User: The starting design is a nanobody against a bacterial HPt domain-containing protein. How does it sit?

Target: MKYSVVIDRDLEDLIPGFLQKRQEDINAIVTAADSKDSETIRVIGHTLKGIGGGYGFDRITELGAAIEQAGKQQEPVRARELAQELKQYLEVVEICYE

Nanobody: DVQLVESGGGLVQPGGSLRLSCAASGFTFRIITMGWFRQAPGKEREFIGAIEVAANSPFYAVSEKGRFTISRDNSKNTLYLQMNSLRPEDTAVYYCAAVAPTPGGRRVSKYWGQGTLVTVSS

Co-folded model of the target and the binder:
């Protein structure tokens, strides 16, 4: 099933940078997971949860919450899996502006 | 009233440096993201970079090659752009933008400053 999202047109100019930052977040989660740095995982997950909703990316909010929880529970393997889910989402998400 | 005021623009020689400032005032709700854009004559507005305020974490356009640094002073609600090794193609009007919640809704809005002109010329 394909993902689609409708974003406020006022935000369109910011979306390329927003998505680029999410790619940096993915890399940071993977690095933190490989070093078992669960606090970094928790912090990134918390940020993803908060900012996804502000822009209208509900799937990013959901994945952020799961990543935050993985950090709290010291589950770096799960965090790495969730980072890959985020990567896959960003590769297929279809963005429409209204 | 919400206001973003850029300053620090001017004329600089190639290879020079400038620091731009953007003072934010009048926001009732916490700013989520602040960023810099620029628009050269005859061109579309170009994203430079932004900072996510809660994380105090900057990110930059893919095309950015590391000459520019974004930072923010939380105590003054002020965004900065440090520009080094300036080139003639950096000549543009530089705009500050902010994303913040609107009153009475869960929706966010984007706000723009007036812009500050940077001219890089010998």
């Amino acid at each position: 099933m394909k993902y689609s999202v409708v974003i406020d047109r006022d935000l369109e100019d910011l979306i390329p940078g927003f998505l680029q930052k999410r790619q940096e977040d993915i890399n940071a989660i993977v690095t933190a997971a490989d070093s078992k740095d669960s606090e970094t995982i928790r912090v990134i997950g918390h940020t993803l949860k908060g900012i996804g909703g502000g822009y209208g990316f509900d799937r990013i909010t959901e994945l952020g919450a799961a990543i935050e929880q993985a950090g709290k529970q010291q589950e770096p393997v799960r965090a790495r899996e969730l980072a890959q889910e985020l990567k896959q989402y960003l590769e297929v998400v279809e963005i429409c502006y209204e | 009233d919400v206001q973003l005021v850029e300053s620090g623009g001017g004329l600089v020689q190639p290879g020079g440096s400038l620091r731009l400032s953007c003072a934010a005032s009048g926001f009732t709700f916490r700013i989520i993201t602040m960023g810099w854009f620029r628009q050269a004559p005859g061109k579309e507005r170009e994203f430079i970079g932004a900072i996510e305020v809660a994380a105090n974490s900057p990110f930059y356009a893919v095309s950015e090659k590391g000459r520019f640094t974004i930072s923010r002073d939380n105590s003054k609600n002020t965004l900065y752009l440090q520009m080094n090794s300036l080139r003639p193609e950096d000549t543009a009007v530089y705009y500050c933008a902010a994303v913040a919640p609107t009153p009475g809704g869960r929706r966010v809005s984007k706000y723009w400053g007036q812009g500050t002109l940077v001219t890089v010329s010998s």

Model: It covers a mostly helical surface. With each chain numbered sequentially, binder Thr33 in CDR1 hydrogen-bonds to target Tyr55, and Glu52 in CDR2 forms a salt bridge with target Arg22. CDR3 and framework residues lie along the target helix bearing Leu11, Leu14 and Gly17. Every structure and binding effect here is computed, not measured.

User: Binder Phe59 rests on target Gly17 and Lys21, and binder Val99 on target Leu11. Does p.Phe59Lys + p.Val99Ile weaken or strengthen binding?

Model: It greatly weakens predicted binding, so the start remains the parent, the design each mutant is built on. No reliable pose emerges, and neither substitution can be blamed alone.

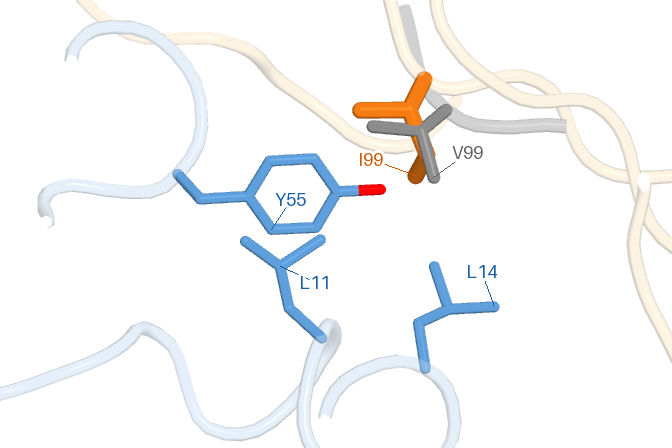
p.Val99Ile near target Leu11, Leu14 and Tyr55, with the old side chain gray, the new orange and target residues blue. Only one of the repeated predictions is pictured each time, with dashes for its possible hydrogen bonds; some don't hold up in repeat predictions, and the text doesn't count them.

User: Binder Thr33 bonds to target Tyr55, and Val99 touches target Leu11. What happens with p.Thr33Asn + p.Val99Ile?

Model: Predicted binding gets weaker. The pose is too uncertain to show why.

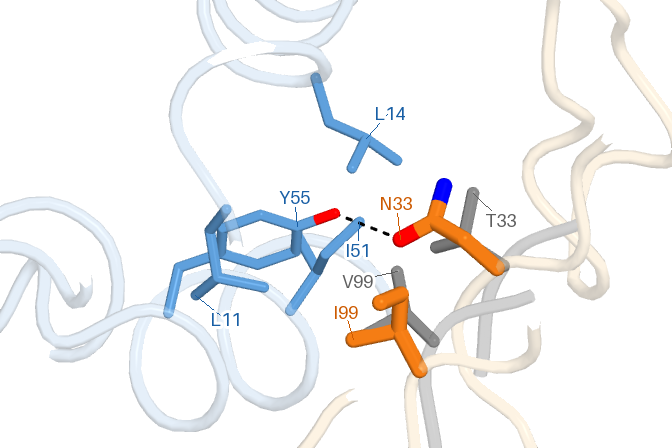
p.Thr33Asn + p.Val99Ile near target Leu11, Leu14, Ile51 and Tyr55.

User: Binder Pro58 in CDR2 has no lasting contact, while Val99 meets target Leu11. Claim: p.Pro58Lys + p.Val99Thr beats the parent. Agree or disagree?

Model: Disagree; it is predicted to bind far worse. Its placement is unresolved, leaving the cause open.

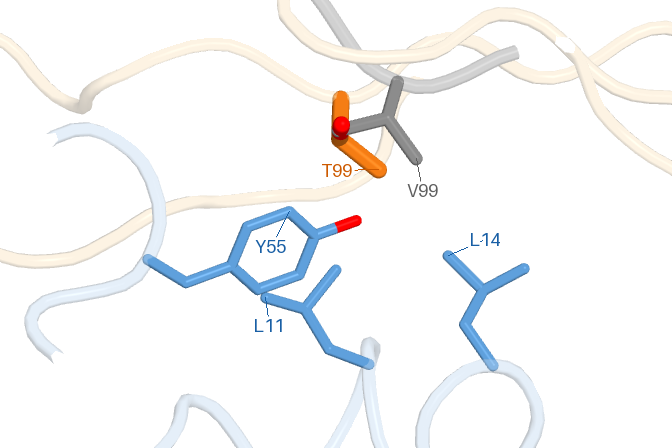
p.Val99Thr near target Leu11, Leu14 and Tyr55.

User: Does p.Pro58Tyr alone, at that noncontacting position, weaken or strengthen binding?

Model: Neither; predicted binding is steady, and the parent stays. Tyrosine also finds no stable partner, which may explain the tolerance, although binder Phe59 loses target Lys21.

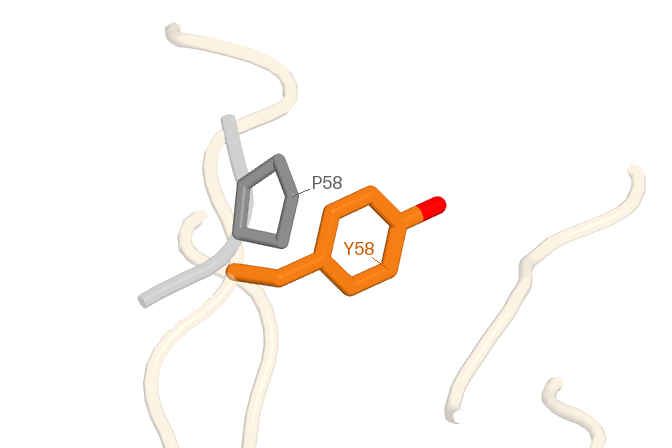
p.Pro58Tyr, with no target residue close enough to draw.

User: In CDR3, Pro101 makes no lasting contact, and Val108 touches target Leu11 and Gly54. What happens with p.Pro101Leu + p.Val108Ala?

Model: Predicted binding improves greatly, and this becomes the parent. Ala108 sits against target Gly54 with a hydrogen bond between their backbones, while Leu101 only grazes that glycine. Binder Arg30 gains a bond to the target's Gly50 backbone, and binder Ile32 and Phe59 reach target Tyr55 and Leu14, respectively. The smaller alanine may let the loop settle closer, though neither substitution is tested alone.

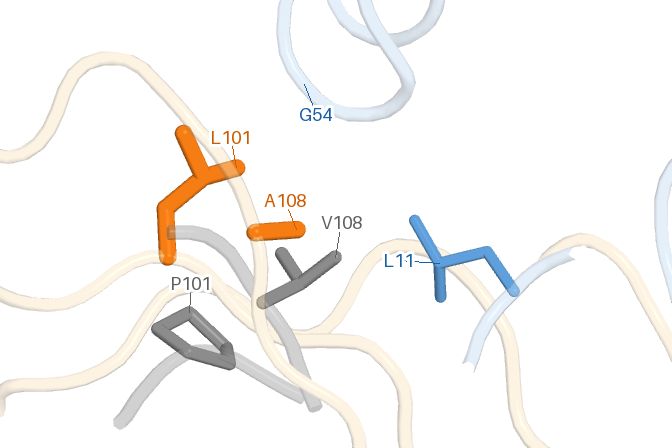
p.Pro101Leu + p.Val108Ala near target Leu11 and Gly54.

User: Binder Phe59 now spans target Leu14, Gly17 and Lys21. Claim: p.Phe59Trp binds better. Agree?

Model: Disagree; modelled binding is worse. Of those partners, tryptophan keeps only Gly17, and binder Glu52 loses its packing against target Lys21 and Ile51. The larger ring probably fits poorly along the helix.

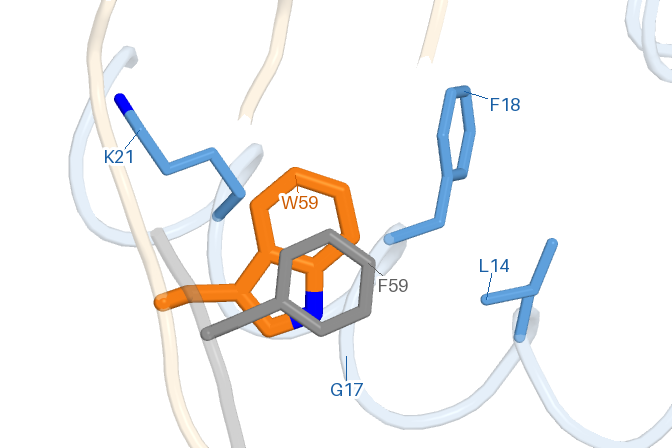
p.Phe59Trp near target Leu14, Gly17, Phe18 and Lys21.

User: Does p.Phe59Arg, replacing the same ring, weaken or strengthen binding?

Model: It sharply weakens predicted binding. Arginine touches target Gly17 and Gln20 and forms a salt bridge with Glu24, but binder Arg30 and Ser57 lose their hydrogen bonds to the target. The new charge pair apparently cannot repay the disruption.

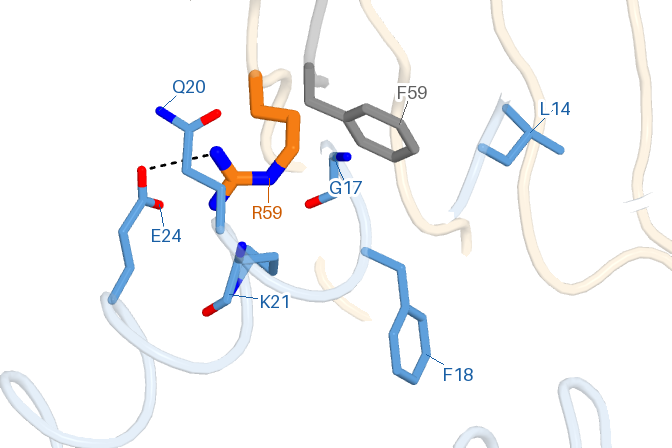
p.Phe59Arg near target Gly17, Gln20, Lys21 and Glu24.

User: Binder Thr33 hydrogen-bonds to target Tyr55. What happens with p.Thr33Val?

Model: Computed binding gets much weaker. Valine still touches the tyrosine but cannot make that bond, and binder Arg30 and Arg107 lose their bonds to the target backbone. Since valine is close to threonine in shape, the missing hydroxyl is the likely cause.

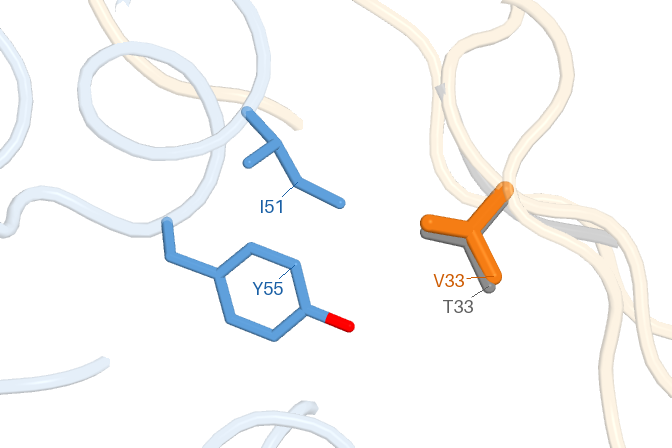
p.Thr33Val near target Ile51 and Tyr55.

User: Binder Ala108 nestles against target Gly54, bonded backbone to backbone. Claim: p.Ala108Asp improves on the parent. Agree?

Model: Disagree; it is expected to bind far worse. Aspartate holds no contact, and binder Arg30 and Arg107 again lose their bonds to the target backbone. This close approach probably leaves little room for a larger, charged group that needs water around it.

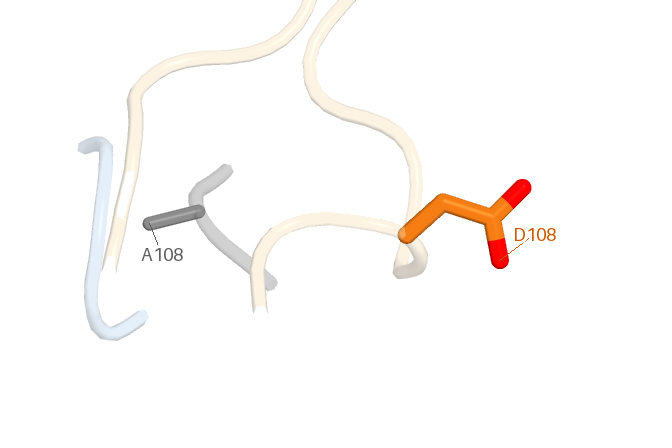
p.Ala108Asp, with the old binder laid onto the new pose and no target residue close enough to draw.

User: Binder Thr33 bonds to target Tyr55, and Lys110 in CDR3 touches target Asp10 and bonds to its backbone. Does p.Thr33Ser + p.Lys110Ile weaken or strengthen binding?

Model: It weakens predicted binding. Serine keeps its hydrogen bond, isoleucine touches Asp10 without one, and binder Phe59 trades target Leu14 and Lys21 for Pro16. Losing threonine's methyl or adding isoleucine's branch near the backbone could each matter.

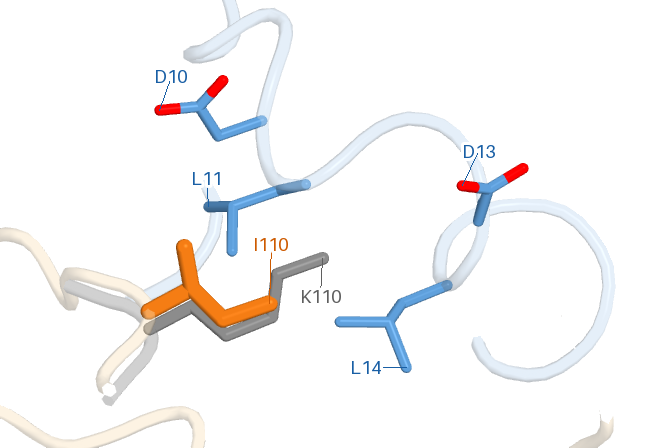
p.Lys110Ile near target Asp10, Leu11, Asp13 and Leu14.

User: Arg106 in CDR3 forms a salt bridge with target Asp58, and binder Lys110 holds target Asp10. What happens with p.Arg106Thr + p.Lys110His?

Model: Modelled binding falls steeply. Threonine merely brushes target Gly53, while histidine lies against target Asp10 and Leu11. The lost salt bridge is a plausible cause, but this mutant doesn't isolate it.

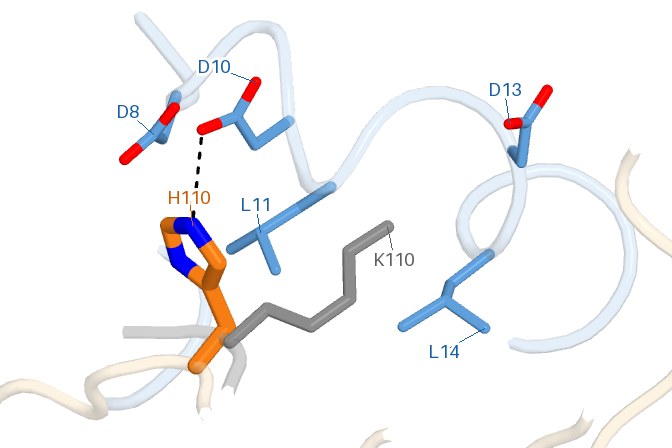
p.Lys110His near target Asp8, Asp10, Leu11, Asp13 and Leu14.

User: Claim: p.Lys110Leu alone, replacing that lysine on target Asp10, binds better than the parent. Agree?

Model: Agree; it is predicted to bind better and becomes the parent. Leucine gives up the hydrogen bond but contacts both Asp10 and Leu11 of the target, and binder Pro58 gains a backbone hydrogen bond to target Lys21. A suitably shaped nonpolar side chain seems to serve better here than lysine.

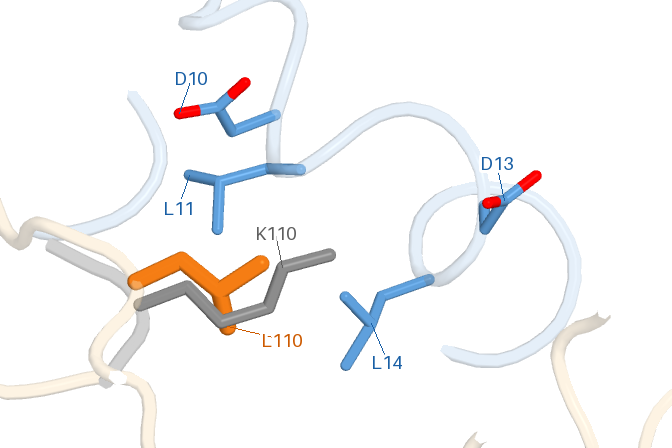
p.Lys110Leu near target Asp10, Leu11, Asp13 and Leu14.

User: Arg107 in CDR3 bonds to the target's Gly53 backbone, lies on its Gly56 and pairs with its Asp58. Does p.Arg107Gln weaken or strengthen binding?

Model: It weakens computed binding. Glutamine only skims target Val6 and Gly53 through Tyr55. Shorter and neutral, it probably lacks the reach and charge to anchor the loop.

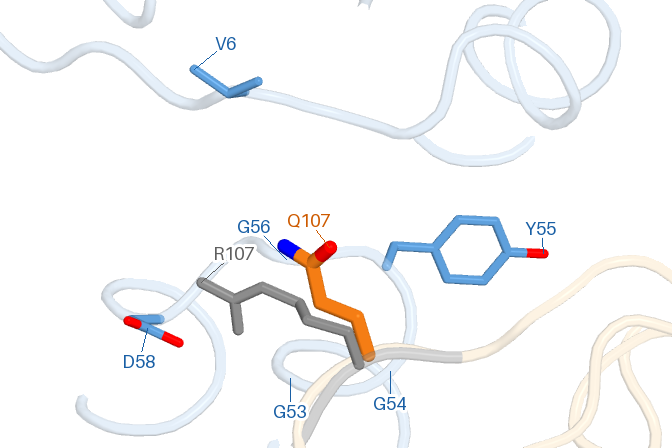
p.Arg107Gln near target Val6, Gly53, Gly54, Tyr55 and Asp58.

User: Binder Phe59 still covers target Leu14, Gly17 and Lys21. What happens with p.Phe59Thr?

Model: Nothing much; predicted binding is roughly unchanged, and the parent stays. Threonine keeps target Gly17 and Lys21, and binder Ser57 replaces Pro58 in making a backbone bond to that lysine. The ring seems dispensable. Contact with target Lys21, which tryptophan and arginine both lose, may matter more, although p.Pro58Tyr tolerates its loss.

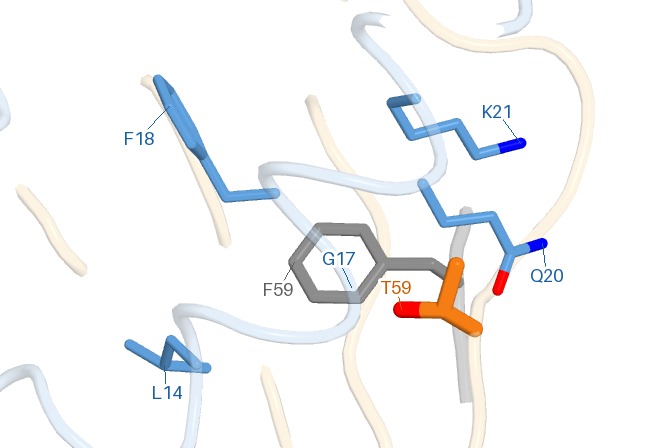
p.Phe59Thr near target Leu14, Gly17 and Lys21.

User: Binder Glu52 pairs with target Arg22 and touches Ile51 and Lys21, sharing the latter with binder Phe59. Claim: p.Glu52Phe + p.Phe59Tyr binds better. Agree?

Model: Disagree; it is predicted to bind far worse. Phe52 meets target Gly17, Phe18 and Lys21, while Tyr59 lies on target Pro16 and Gly17. Losing the salt bridge probably hurts, but the tyrosine may contribute.

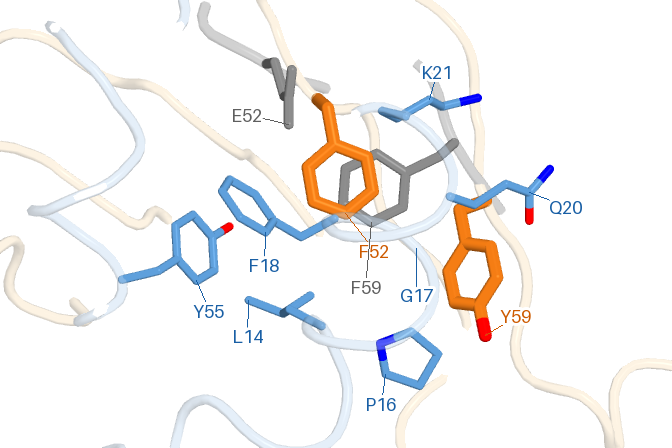
p.Glu52Phe + p.Phe59Tyr near target Pro16, Gly17, Phe18 and Lys21.

User: Val99 in CDR3 sits against target Leu11 and Tyr55. Does p.Val99Trp weaken or strengthen binding?

Model: It greatly weakens modelled binding. Tryptophan contacts target Leu11 and Leu14 and bonds to the Asp10 backbone, but leaves Tyr55, and binder Leu110 loses target Leu11. Its bulk likely disturbs the surrounding fit.

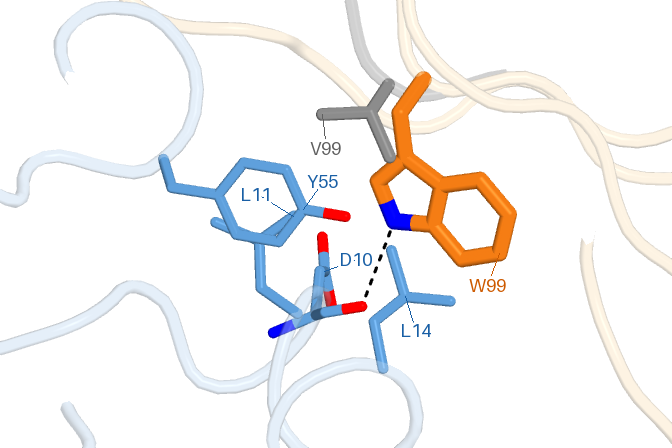
p.Val99Trp near target Asp10, Leu11, Leu14 and Tyr55.

User: Binder Arg107 still engages target Gly53, Gly56 and Asp58. What happens with p.Arg107Trp?

Model: Predicted binding gets much weaker. Tryptophan just grazes target Gly54, and binder Arg30, Ile32 and Phe37 lose contacts too. As with glutamine, the missing charge and hydrogen bond are the likely reason.

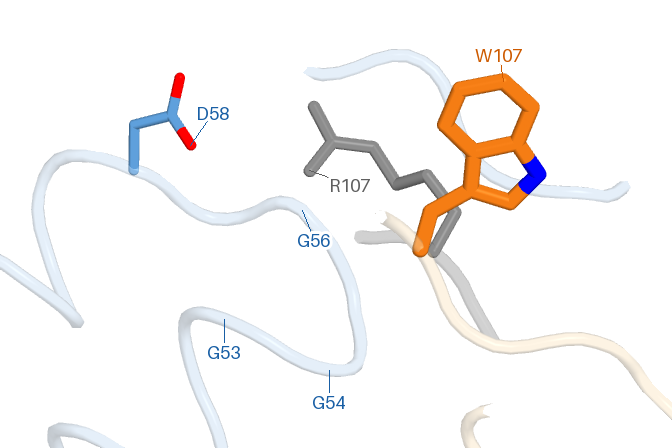
p.Arg107Trp near target Gly53, Gly54, Gly56 and Asp58.

User: Which design ranks best overall?

Model: The one carrying p.Pro101Leu + p.Val108Ala + p.Lys110Leu. It is predicted to bind far better than the start, with a confidently modelled interface.

Sequence: DVQLVESGGGLVQPGGSLRLSCAASGFTFRIITMGWFRQAPGKEREFIGAIEVAANSPFYAVSEKGRFTISRDNSKNTLYLQMNSLRPEDTAVYYCAAVALTPGGRRASLYWGQGTLVTVSS

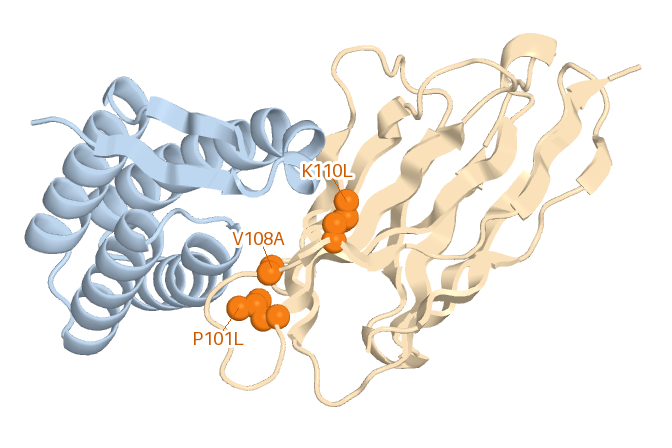
The final complex, with the target pale blue, the binder pale orange and side chains that differ from the start as orange spheres.

User: What does this target want from a binder?

Model: The predictions favor close backbone contact with the target's glycine-rich stretch from Gly50 to Gly56. On the binder, that goes with a small Ala108, introduced alongside Leu101, and with Arg107 reaching target Asp58, perhaps helped by Arg106. They also favor Thr33's hydroxyl facing target Tyr55, a compact Val99 and nonpolar Leu110 around target Leu11, and probably an acidic Glu52 opposite target Arg22. Binder position 59 accepts phenylalanine or threonine.

They disfavor tryptophan at binder positions 59, 99 and 107, arginine at 59, aspartate at 108, and removing the hydroxyl at 33 or the charge at 107.